Nanobody design against a Sphingobacteriaceae phosphoesterase domain

A lysine on a loop just past a helix is the landmark of this site, and all three CDRs of the starting nanobody gather around it. The target is a calcineurin-like phosphoesterase domain-containing protein from Sphingobacteriaceae. Every structure and binding outcome here is a computed prediction, with no assay behind it.

Target: MKKALFCGVFLLFAFGCNSDEYSPNQVFNRNTEKDVNAREITSLPQKPVGTPIKIVISGDTQRSYKEAIAFVNHVNTRSDIDFVILNGDISDFGLLSEFESILKIYNGLKVPFISIIGNHDLVANGRAIYERMFGPLNFTFNYAGVRFVCHDTNGREYNFNGTTPNLTWLKNNFKLNSETTHLVAISHVPPTDGDFDPALVNPYENLFNQTPGLIASIHSHRHGKLETHYQHGKGIPFLITNAIVNSAYTILNIKNGQINAEEINF

Starting nanobody: QVKLEESGGGLVQAGGSLRLSCAASGSTSNIVTMGWFRQAPGKEREFVADIILFRSYPYYADSVKGRFTIYRDNYKNTVYLQMNSLKPEDTAVYYCNAEERLTGKQYWGQGTQVTVSS

Numbering runs sequentially along each chain, not by an antibody scheme. The lysine is target K110: binder V32, T33 and I52 lie against it, and binder E99 pairs with its charge. Nearby, binder F54, R55 and Y57 cover target helix residues and the stretch leading to F113, while binder R101 and L102 reach toward target S43, P45 and D82. Each round mutates the template, meaning the best design so far.

Round 1. What happens to predicted binding with R55->Y and Y57->Q, both in CDR2, is that it drops sharply. In the template, R55 forms a salt bridge with target E40 and hydrogen bonds to the backbone of N107, L109 and V111, while Y57 rests on target N107 and G108. The variant cannot be placed reliably. Tyrosine lacks arginine's charge and spread of donors, but either mutation could be responsible.

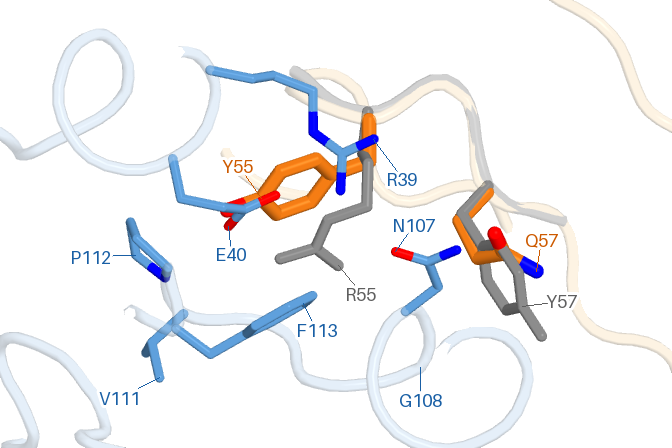
R55->Y and Y57->Q on the template's pose near target E40, N107 and G108, with old side chains gray, new ones orange and target residues blue. Dashes in these pictures mark polar contacts in a single prediction; the description keeps to bonds found in a majority of the models.

Round 2. Due to V32->W in CDR1 and I52->L in CDR2, the modelled interaction is undermined. W32 extends from target K110 to V111 and P112, and binder Y59 now meets K110, but L52 lets go of G108. Binder T33 and E99 lose their hold on K110, and L102 leaves target D82. The added bulk may disturb the fit around the lysine, though the mutations are not separated.

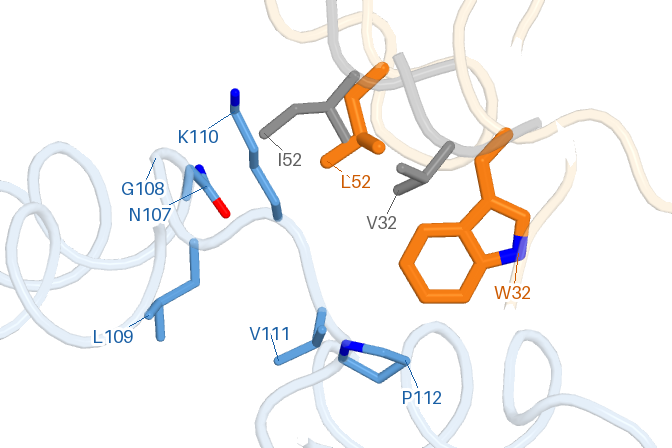
V32->W and I52->L beside target G108, K110, V111 and P112.

Round 3. G104->L in the binder's CDR3 is a large predicted loss for binding. The glycine only grazes target S79, yet the leucine variant has no dependable placement. That contact explains little; perhaps the loop needs glycine's flexibility or has no room for a side chain.

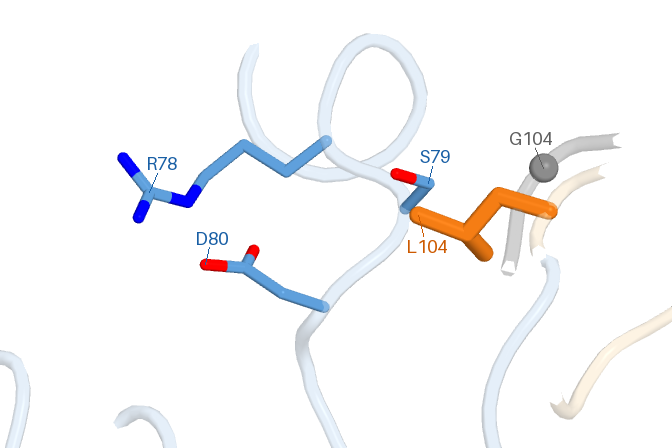
G104->L on the template's pose near target R78, S79 and D80.

Round 4. From what the model says, R55->N likely diminishes binding severely. No convincing complex forms, and this time position 55 changes alone. Asparagine can donate hydrogen bonds, but it is neutral and probably too short to link target E40 with the backbone of N107, L109 and V111.

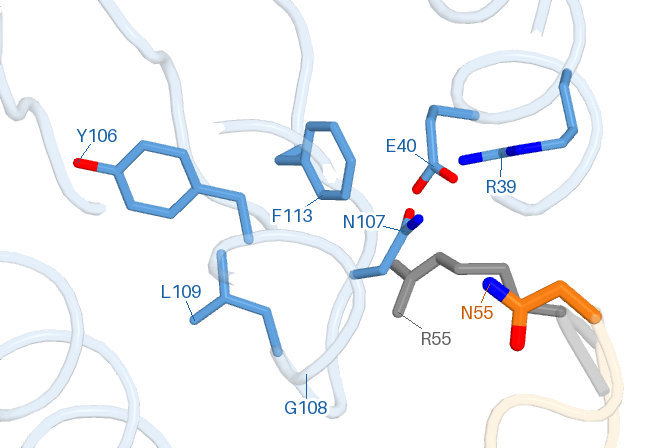
R55->N on the template's pose among target E40, N107, L109 and F113.

Round 5. With V32->D and Y57->S, computed binding goes down steeply. The binder's position becomes uncertain. An aspartate near target K110 might seem attractive, but it replaces a nonpolar contact, and serine removes the ring covering target N107 and G108. Either could account for the result.

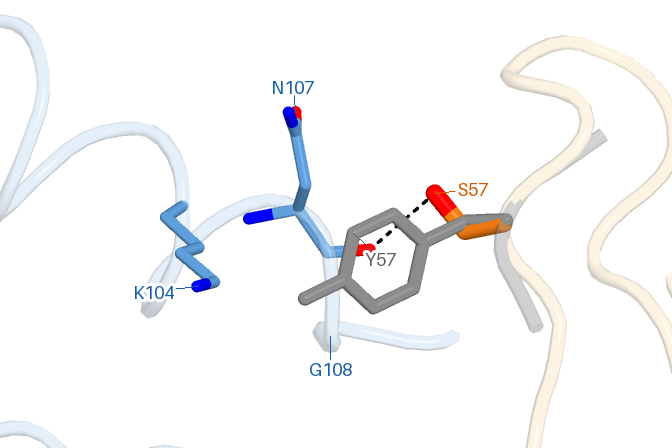
Y57->S beside target K104, N107 and G108.

Round 6. Due to R101->G in CDR3, the predicted interaction is badly undermined. The arginine hydrogen bonds to the backbone of target S43, and the glycine variant finds no reliable pose. Losing that bond may matter, as may loosening the loop that also carries E99 and L102.

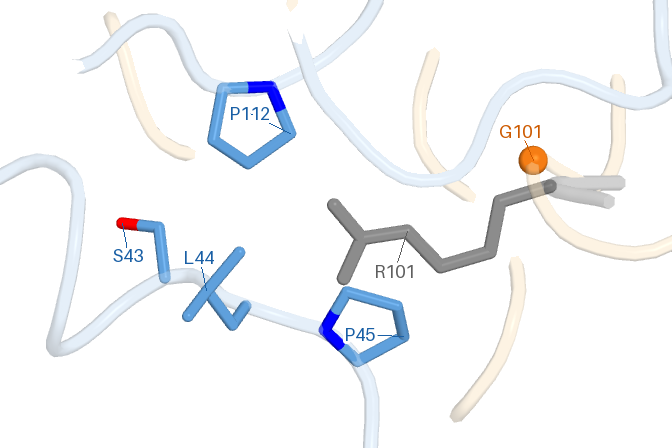
R101->G on the template's pose near target S43, P45 and P112.

Round 7. T103->K in CDR3 is a loss for binding in the model. Like the threonine, the lysine only brushes target S79, while neighbouring binder L102 loses contact with target D82. The new charge finds no partner and may nudge the loop out of place.

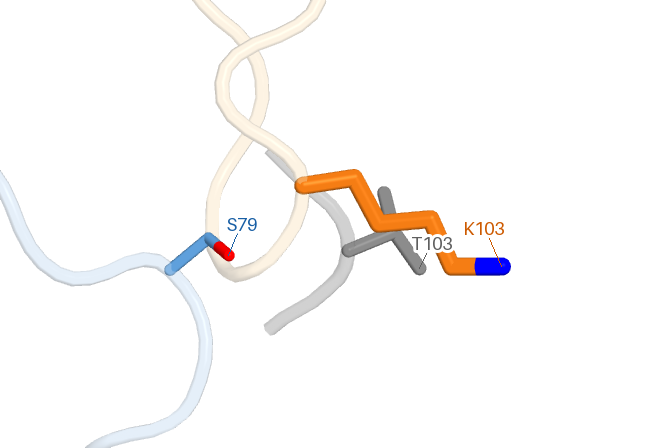
T103->K next to target S79.

Round 8. From what the model says, Y57->F likely enhances binding. Removing the hydroxyl gives up a hydrogen bond to the backbone of target K104, but the ring stays against N107 and G108. Glycine leaves a flat patch on the helix that plausibly suits a ring, and the hydrogen bond may not have repaid the cost of stripping water from the hydroxyl. The F57 design becomes the template.

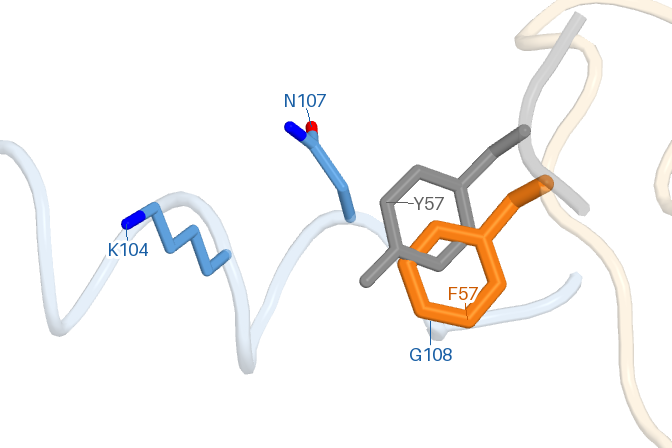
Y57->F against target K104, N107 and G108.

Round 9. What happens to modelled binding with F54->Y in CDR2 and R101->S in CDR3 is that it falls a long way. F54 sits on target S43 and P112, and in this template R101 touches P45 as well as bonding to S43. The variant has no trustworthy pose. Shortening R101 echoes round 6, so the tyrosine cannot be judged separately.

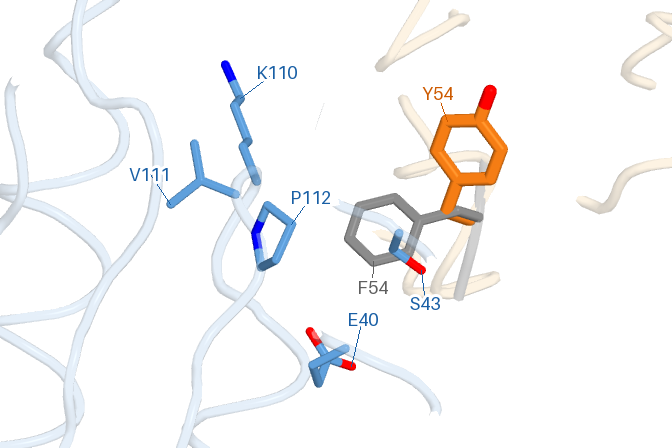
F54->Y on the template's pose near target S43 and P112.

Round 10. Due to T33->I in CDR1, the computed interaction is greatly weakened. Isoleucine still touches target K110, but binder V32 no longer does. A larger side chain may crowd its neighbour, although this small shift hardly explains so large a drop.

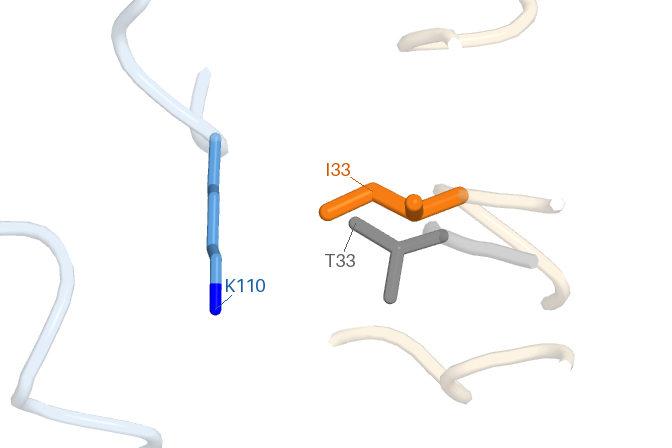
T33->I beside target K110.

Round 11. R55->K with L102->T is a heavy predicted loss for binding. The complex is no longer well defined. Lysine keeps the positive charge but lacks the broad guanidinium group that bonds to the target backbone, and threonine shortens the side chain lying on target P45 and D82. Charge alone may be insufficient at 55, but the second mutation leaves that open.

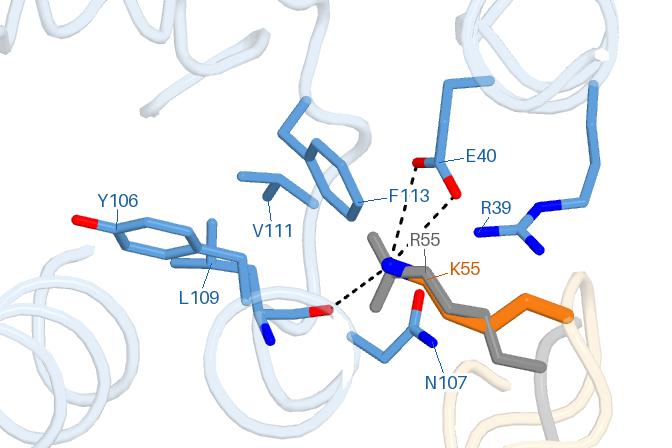
R55->K among target E40, N107, L109, V111 and F113.

Round 12. From what the model says, V32->Y likely diminishes binding a great deal. Tyrosine stays against target K110, but binder T33 loses contact with that lysine and the E99 salt bridge breaks. The same losses accompany tryptophan in round 2, which suggests that a large ring here displaces the lysine's other partners.

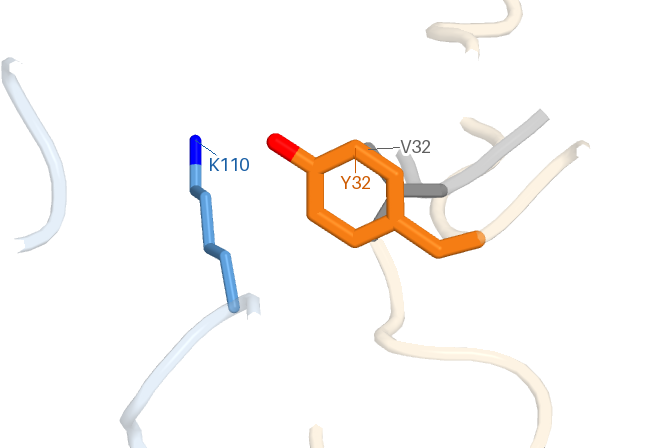
V32->Y beside target K110.

Round 13. With F54->W, predicted binding goes down. Tryptophan keeps the contacts with target S43 and P112 and adds E40, so the contacts offer no clear cause. One possibility is that the larger ring intrudes where binder R55 meets E40.

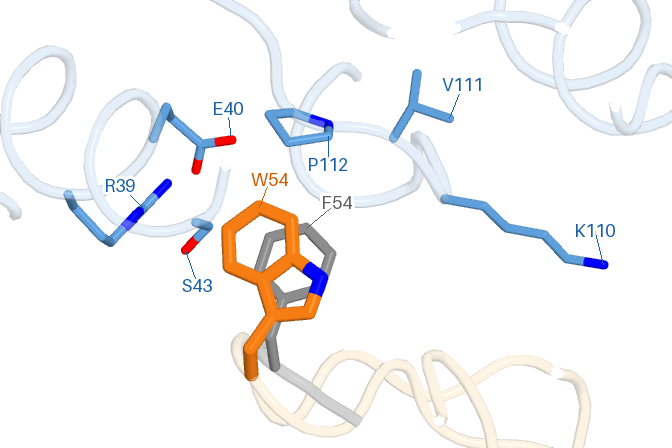
F54->W near target E40, S43 and P112.

Round 14. Due to N30->S in CDR1 and F54->E, the modelled interaction is severely undermined. No reliable placement emerges. N30 has no lasting contact with the target, so suspicion falls on the glutamate, which replaces a ring on target P112 and brings negative charge toward E40. An effect of serine on loop shape cannot be excluded.

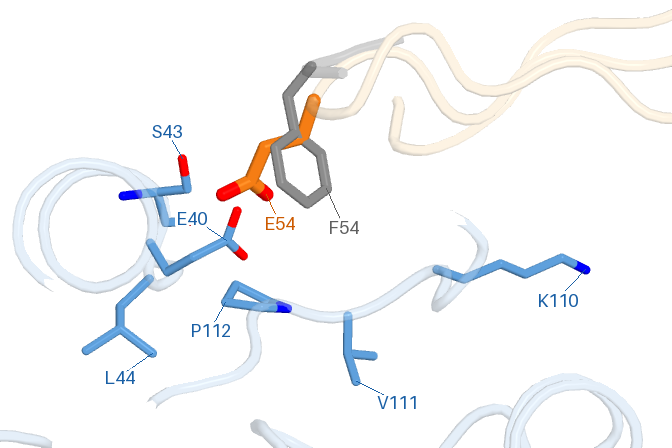
F54->E on the template's pose near target E40, S43 and P112.

Round 15. Y59->R in CDR2 with L102->H in CDR3 is a predicted gain for binding. H102 trades leucine's contacts with target P45 and D82 for a backbone-to-backbone hydrogen bond with S79. Binder F54 and E99 gain packing against target K110, while R101 loses its bond to S43. Y59 had no steady contact, and R59 sits near the like charge of K110, which does not explain an improvement. The interface may settle more closely around the lysine, but neither mutation can be credited alone. Both pass into the template.

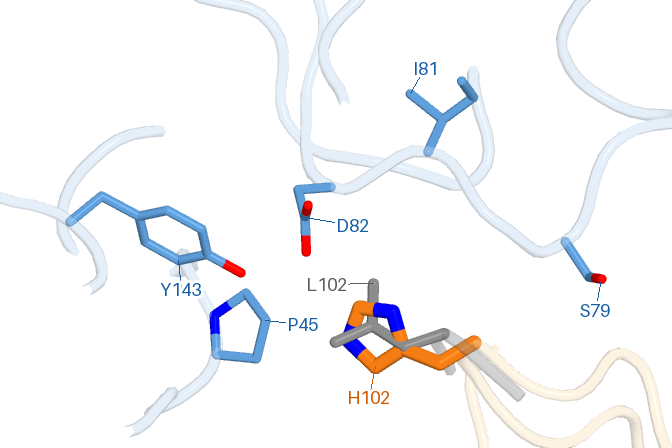
L102->H near target P45, S79 and D82.

Round 16. From what the model says, R55->L with E99->T likely diminishes binding sharply. The nanobody adopts a different pose, with L55 against target K104 and I105, away from the arginine's polar partners. T99 touches target K110 but cannot form a salt bridge. Removing both charged anchors plausibly leaves too little to hold the original orientation.

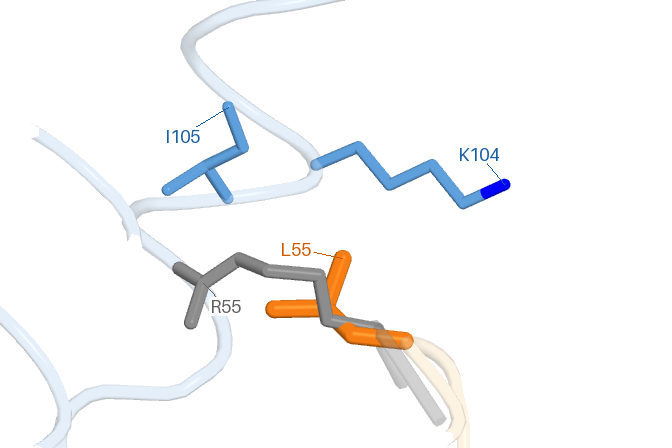
R55->L near target K104 and I105, with the template laid onto the variant's pose.

Round 17. What happens to computed binding with E99->L is that it plunges. Glutamate both lies along target K110 and pairs with its charge, and the leucine variant cannot be placed with confidence. Leucine offers only nonpolar surface, so the charge pairing is probably what is missed.

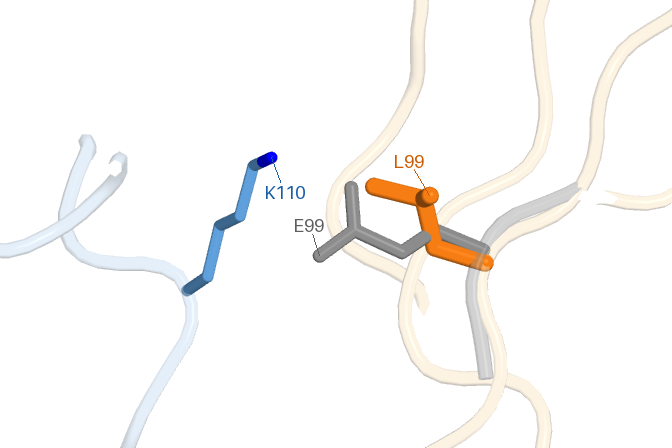
E99->L on the template's pose beside target K110.

The best design overall comes from round 15 and carries Y57->F, Y59->R and L102->H. It is predicted to bind better than the starting nanobody, with moderate confidence in the modelled interface.

Final nanobody: QVKLEESGGGLVQAGGSLRLSCAASGSTSNIVTMGWFRQAPGKEREFVADIILFRSFPRYADSVKGRFTIYRDNYKNTVYLQMNSLKPEDTAVYYCNAEERHTGKQYWGQGTQVTVSS

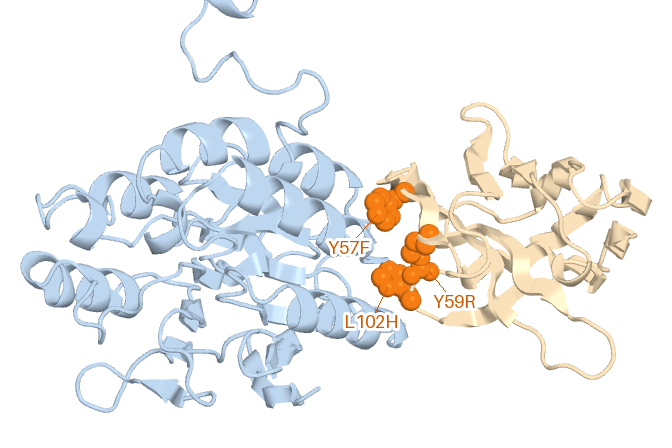
The final complex, with the target pale blue, the binder pale orange and the side chains that differ from the start as orange spheres.

The predictions favor a binder with two charged anchors. Arginine at 55 pairs with target E40 and bonds to the backbone of N107, L109 and V111, despite the like charge of R39 nearby. Glutamate at 99 pairs with target K110, with compact V32 and T33 alongside. Phenylalanine is favored at binder 54, over target S43 and P112, and at 57, over target N107 and G108. Binder R59 and H102 are supported only as a pair.

The predictions argue against replacing either anchor, adding bulk at binder 32, 33, 54 or 104, or placing lysine at 103. Shortening binder R101 also fares poorly, although that was tried only while it still bonded to target S43. On this site, extra contacts appear to be worth less than an undisturbed fit around target K110 and binder R55.